# Side-chain chemistry at a minibinder interface with an MGS-like domain

A binder at this site had to cover nonpolar side chains while accommodating charges of both signs around them. The target was the MGS-like domain of the carbamoyl phosphate synthase large chain from Thermotoga neapolitana. All structures and binding outcomes here were predictions, with no experimental measurements behind them.

Target sequence: NPLPTEGAILATIADKDKRDAIPLLAHLADMGFEIYATKGTAKALQSHGVDVKVVPKVGEGRPDVIDLLEQGKISLVVITQSSDEPSLVAVSHGKDPFKVEGRRTVGYMIRTTALKRKIPYLTTVEALRAAVAAIRKMKRGSIVKVRKLTDTWKM

Starting binder, 65 residues: SMPRWKEYLLLALAIAYGPGSPEGQRILKKIKTKEQAIEYVKDAIKRHPEKKNMLESMLERIEEA

The two are predicted to dock like this:
């Protein structure tokens, strides 16, 4: 799934990752992306001066994060869980699902729905950092091409 | 390609048993119709009242599908 250069981002960031991830999301907003986020992530973004649309988690009302993904308007998902996203790893190894379930279920639901919809998703701060850099280079190249065209028109 | 109601059942099973659980997978294999899925999730709400809001949200989606 190629990285987008425009559109809307759905973000849900683990508390431990917010310090590093929020400024990166702010960079994407500065590039023109619309940001949707769950409540805790939205508060952190708002505190960083980012315009953000708050979206409910599953069970907190509709339309929620799943509805948003199903609408096809989301171009990129950023869900950063702890490096011990153990619910998926533990279950794949036959471990008790009730011991690994819990507040990570929303992340699983977002990732599963995004995969079905073929929406690119990023699960680590490192991946987000790389994506920001890549997207910035892609847009910089596009901006250069547009500028050359307008230069010939003597606006 | 999986019917939409079955996709939502998968998410309901993840809520009840955790993502990708063997128990959830066994239940998924046993349920063949949308009506069976609706009955299962209604029963799951009774058995997991702490997850009621999330399970009800999935039940709504199954019914809409």
């Amino acid at each position: 799934n190629p990285l987008p250069t425009e559109g809307a981002i759905l973000a849900t960031i683990a508390d431990k990752d917010k310090r590093d991830a929020i400024p990166l999301l702010a960079h994407l907003a500065d590039m023109g992306f619309e940001i949707y986020a769950t409540k805790g992530t939205a508060k952190a973004l708002q505190s960083h001066g980012v315009d953000v649309k708050v979206v409910p988690k599953v069970g907190e009302g509709r339309p929620d994060v799943i509805d948003l993904l199903e609408q096809g308007k989301i171009s990129l998902v950023v869900i950063t869980q702890s490096s011990d996203e153990p619910s998926l790893v533990a279950v794949s190894h036959g471990k008790d699902p009730f011991k690994v379930e819990g507040r990570r279920t929303v992340g699983y639901m977002i990732r599963t729905t995004a995969l079905k919809r073929k929406i690119p998703y990023l699960t680590t701060v490192e991946a987000l950092r790389a994506a920001v850099a890549a997207i910035r280079k892609m847009k910089r190249g596009s901006i250069v091409k547009v500028r050359k065209l307008t230069d010939t028109w003597k606006m | 390609s999986m019917p939409r109601w079955k996709e939502y059942l998968l998410l309901a099973l993840a809520i009840a048993y955790g993502p990708g659980s063997p128990e959830g997978q066994r239940i998924l294999k046993k349920i063949k119709t949308k009506e069976q899925a609706i009955e299962y999730v209604k029963d799951a709400i009774k058995r997991h009242p702490e997850k009621k809001n999330m399970l009800e949200s999935m039940l709504e989606r199954i019914e809409e599908a």

In the starting model, binder helix 1 lay against the target helix bearing T105, Y108, M109, T112 and K116. Binder helix 4 faced the target loop containing V58, G59, R62 and D64. Each design was made from, and compared with, the best one so far, called the incumbent.

## The target surface around Y108 and V58

The first mutation, L10E, replaced a helix 1 leucine that only grazed target Y108. The design was predicted to bind far more tightly and became the incumbent. The binder shifted, with its E10 forming a salt bridge to target K116 and its E7 gaining one to target R117. An underused leucine had probably given way to a charge that suited this basic patch.

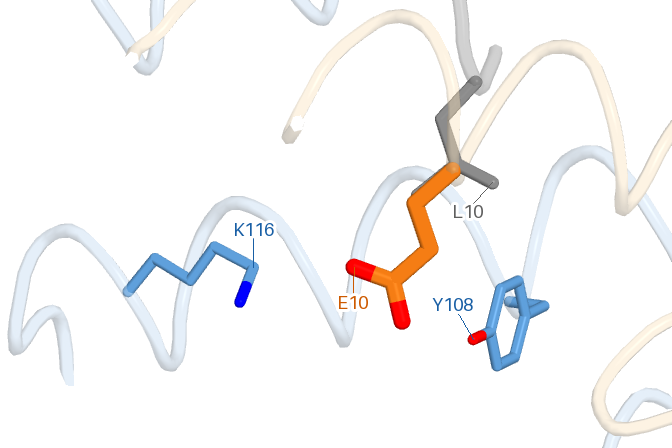
L10E is shown with the old side chain in gray, the new one in orange, and target Y108 and K116 in blue. Only one of the repeated predictions is pictured each time, with dashes for its possible hydrogen bonds; only those that persist from model to model count as bonds in the text.

In helix 4, M54R put arginine in place of a methionine that rested against target V58. A large predicted loss followed, and the mutation was dropped. The binder could not be placed reliably, so no new contacts could be read; a long, positively charged side chain may have been hard to accommodate there.

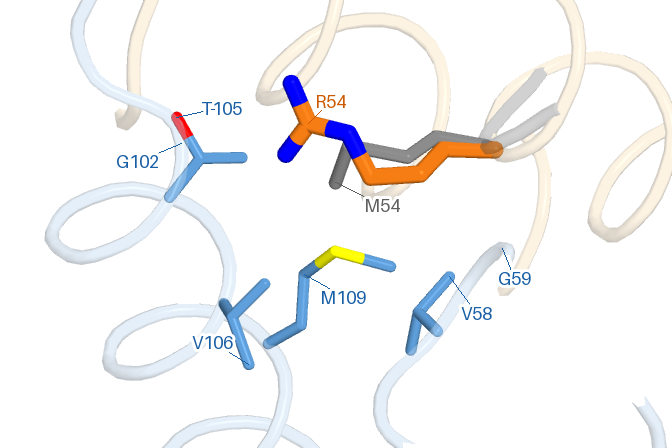
M54R is laid onto the earlier pose, with target V58, G59, G102, T105, V106 and M109.

L11F changed a helix 1 leucine that packed against target M109 and T112. This design was predicted to bind better, making L10E/L11F the incumbent. The phenylalanine kept both contacts and also reached target Y108, suggesting that the larger ring covered this surface more fully. Binder E10 now lay against Y108 too, and binder E7 switched its salt bridge from target R117 to K116.

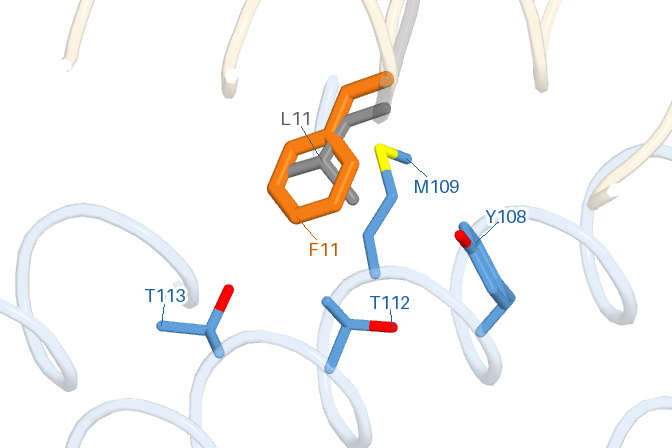
L11F is shown with target Y108, M109, T112 and T113.

## Target G59, the acidic stretch and T105

N53D introduced a charge at a helix 4 asparagine lying against target G59. Predicted binding was essentially unchanged, and the incumbent stayed. Aspartate made the same contact, probably because it closely resembles asparagine in size and shape.

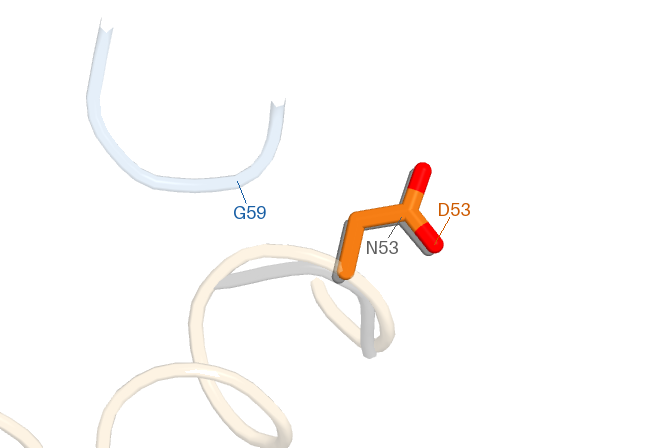
N53D is shown beside target G59.

R61D reversed the charge of a helix 4 arginine that formed salt bridges with target D64 and D67 and packed against target I66 and the like-charged R62. The design was predicted to bind far worse and was set aside. No dependable pose emerged. Aspartate presumably forfeited both salt bridges while bringing a negative charge toward the two acids.

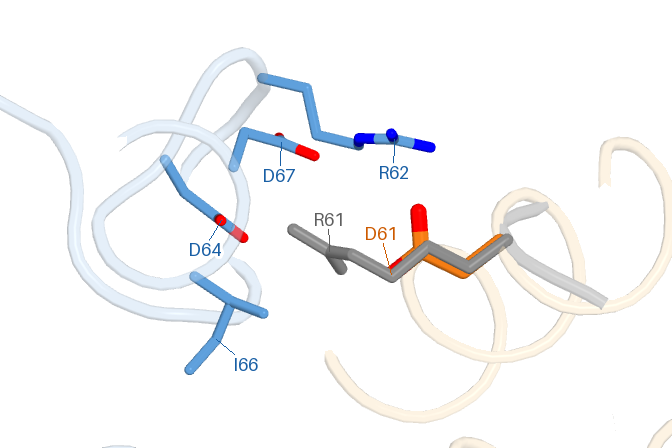
R61D is laid onto the earlier pose, with target R62, D64, I66 and D67.

Y8F removed the hydroxyl from a helix 1 tyrosine that hydrogen-bonded to target E70 and leaned against it. The prediction was about level with the incumbent, so tyrosine remained. Phenylalanine made only marginal contact with E70, implying that the hydrogen bond had added little, perhaps because water could satisfy the carboxylate instead.

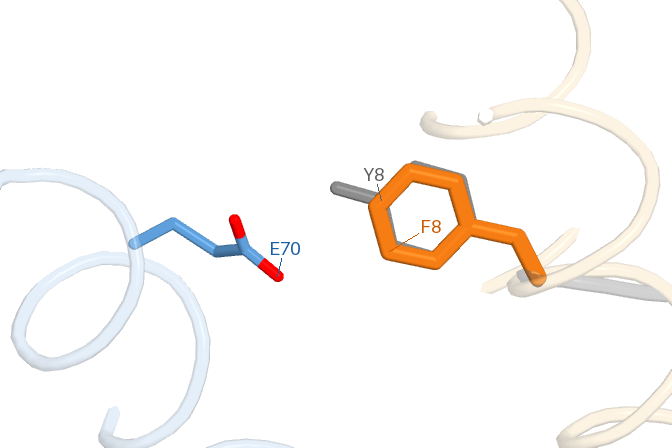
Y8F is shown beside target E70.

I15S placed serine where a helix 1 isoleucine had packed against target T105 and M109. The predicted loss was large, and isoleucine was retained. Serine scarcely reached either residue, although binder M54 gained contact with M109. The small polar side chain probably left this patch poorly covered.

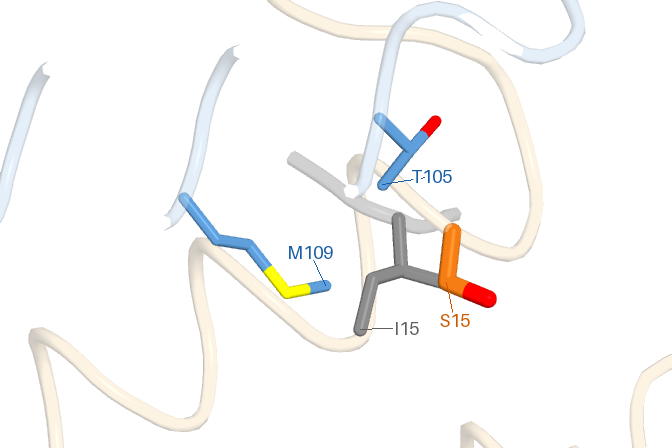
I15S is shown with target T105 and M109.

R61E substituted glutamate for the binder arginine that bridged to target D64 and D67. Predicted to bind far more weakly, this design left the incumbent in place. It yielded no reliable pose, and glutamate's extra length over aspartate apparently could not make up for the missing positive charge.

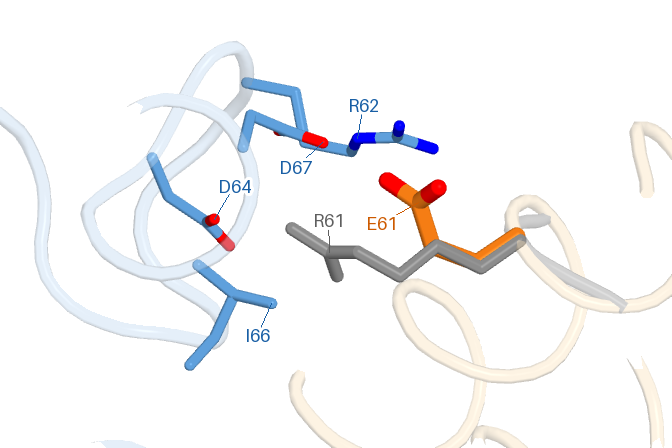
R61E is laid onto the earlier pose, with target R62, D64, I66 and D67.

## Binder helix 4 along the target loop

M58Q altered a methionine that, in the incumbent, only brushed target V58 and M109. The design was predicted to bind worse and was not kept. Glutamine touched the same residues just as lightly. Elsewhere, binder Y8 lost its packing against target E70, and binder E60 replaced R61 in packing against target R62. A polar group here may have subtly disturbed how the helices sat.

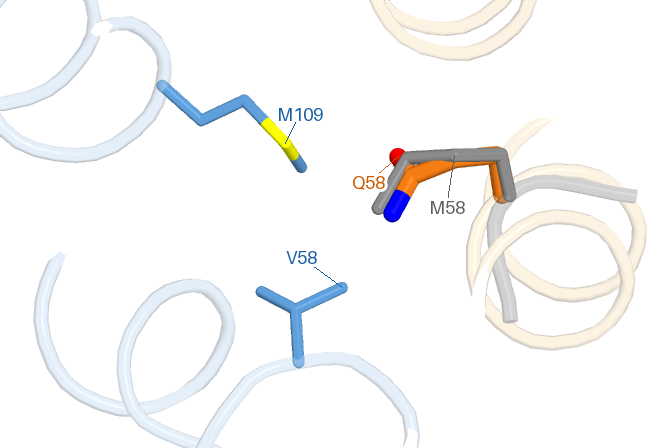
M58Q is shown with target V58 and M109.

E60Y exchanged a binder glutamate, salt-bridged to target R62, for tyrosine. The result was a predicted loss, so glutamate stayed. The ring made little contact with R62 and seemingly offered nothing to replace the charge pair.

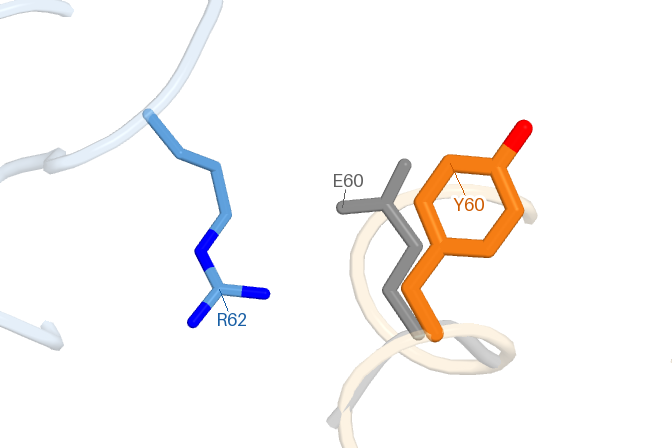
Binder mutation E60Y is shown beside target R62.

M54E placed an acid at the methionine that contacted target V58. Predicted binding hardly moved, and the incumbent stood. Glutamate still packed against V58. Binder A14 gained a backbone hydrogen bond to target T105, which binder P19 now also touched, while binder E10 lost its packing against target Y108. Methionine thus appeared dispensable, and the M54R result more likely reflected arginine's charge or size than polarity as such.

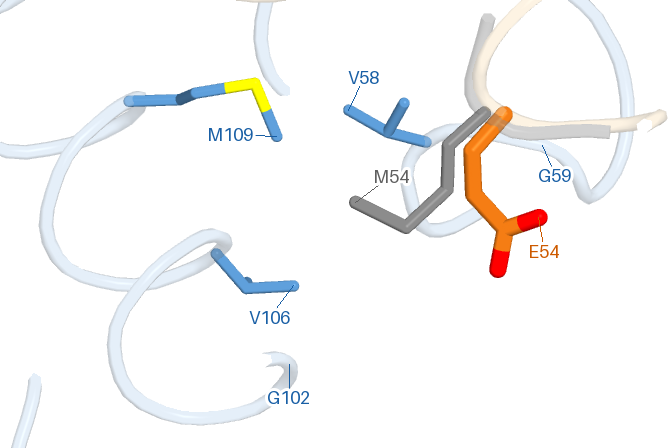
M54E is shown with target V58, G59, G102, V106 and M109.

S57H enlarged a serine that lightly touched target V58, G59, R62 and D64. This design was predicted to bind far worse and was discarded. Histidine lay against target G59, G61 and R62, while binder E10 no longer packed against target Y108. The added contacts did not explain the loss, though the ring may have crowded the loop.

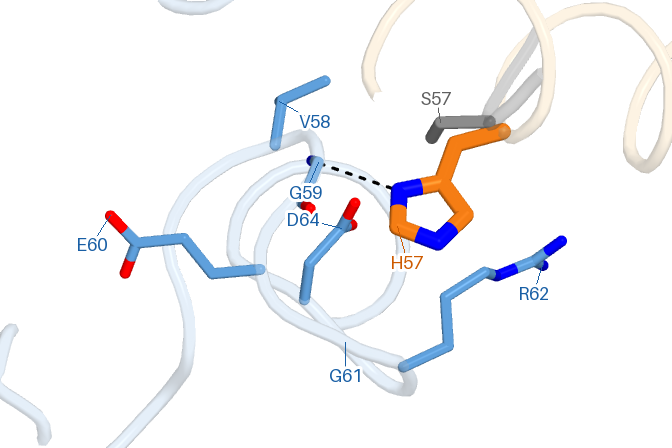
S57H is shown with target V58, G59, E60, G61, R62 and D64.

N53V put a branched, nonpolar residue in place of the asparagine next to target G59. It brought a predicted loss and was not carried forward. Valine kept the G59 contact, but binder I15 lost its packing against target M109. Since aspartate had been tolerated, the position seemed to prefer a small polar side chain.

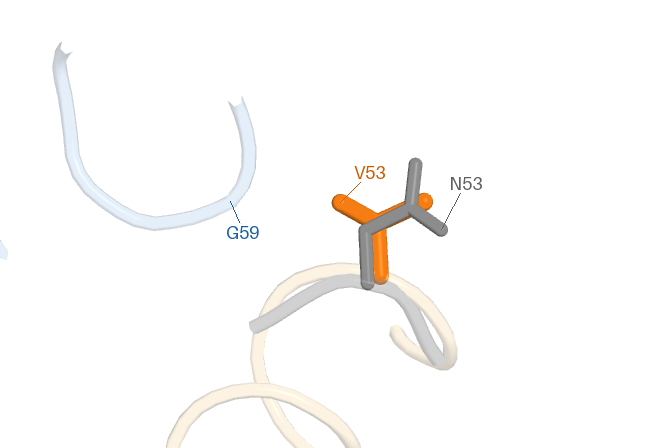
N53V is shown beside target G59.

R61L swapped in leucine for the arginine that paired with target D64 and D67 and lay against target I66. The incumbent remained after a large predicted loss. The pose was too uncertain to interpret. With a neutral residue faring like both acids, loss of arginine's salt bridges was a likelier common cause than repulsion alone.

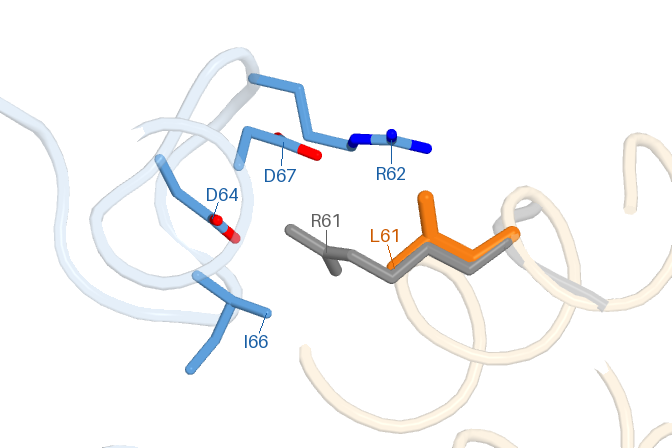
R61L is laid onto the earlier pose, with target R62, D64, I66 and D67.

## Binder helices 1 and 2

E23I changed a helix 2 glutamate that had no consistent contact with the target. The design was predicted to bind more weakly, and glutamate was kept. Isoleucine had no steady partner on the target either, so the contacts left this result unexplained.

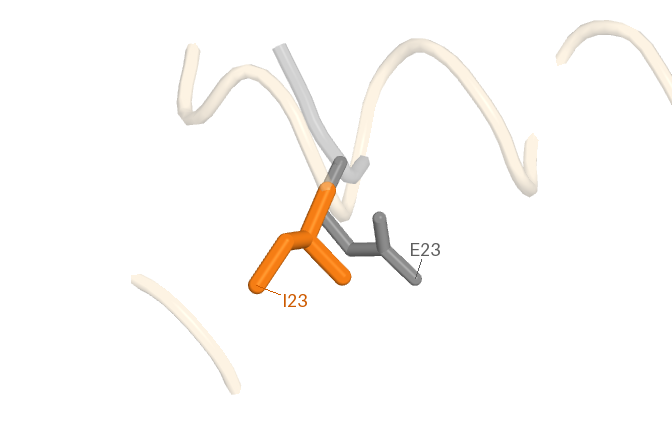
E23I is shown with no target residue near enough to draw.

I15N introduced an amide at the helix 1 isoleucine that covered target T105 and M109. Predicted binding was far worse, and the mutation was dropped. Asparagine hydrogen-bonded to T105 in a shifted pose, with binder A16 and A44 against target F98 and binder Y17 against target P97. As with serine, the likely cost was lost nonpolar packing, which the new contacts did not appear to repay.

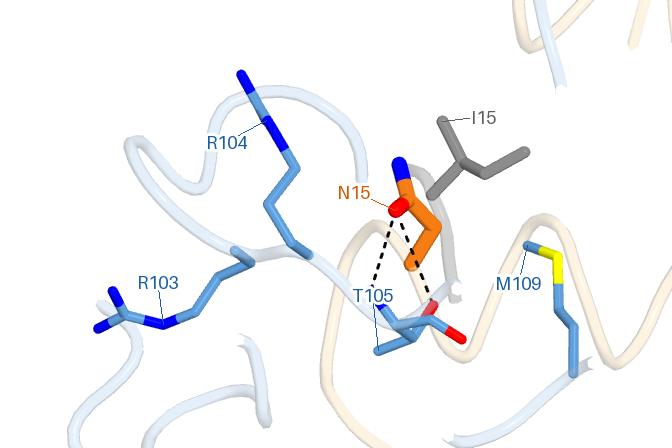
I15N is shown with the old binder laid onto the new pose, alongside target R103, R104, T105 and M109.

## The interface as a whole

The best design carried L10E/L11F. It was predicted to bind far better than the starting binder, and its interface was modelled with confidence.

Final sequence: SMPRWKEYLEFALAIAYGPGSPEGQRILKKIKTKEQAIEYVKDAIKRHPEKKNMLESMLERIEEA

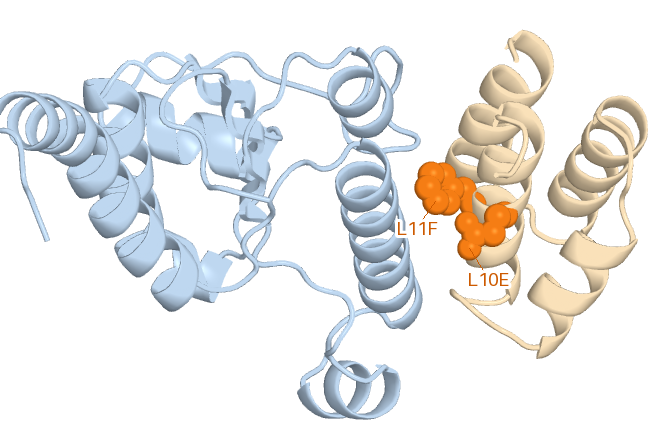
The whole final complex is shown with the target in pale blue, the binder in pale orange and the L10E/L11F side chains as orange spheres.

On binder helix 1, the predictions favored phenylalanine at position 11 over target Y108, M109 and T112, and nonpolar isoleucine at 15 over target T105 and M109. They also favored glutamate at 10, which first paired with target K116 but in the final model hydrogen-bonded to target Y108, leaving K116 to binder E7. The hydroxyl of binder Y8 appeared optional.

On binder helix 4, they favored complementary charges: arginine at 61 for target D64 and D67, and glutamate at 60 for target R62. Small polar residues suited binder positions 53 and 57, methionine suited 58, and 54 accepted methionine or glutamate. The predictions argued against acids or leucine at 61, tyrosine at 60, glutamine at 58, histidine at 57, arginine at 54, valine at 53, small polar residues at 15 and, away from the interface, isoleucine at 23.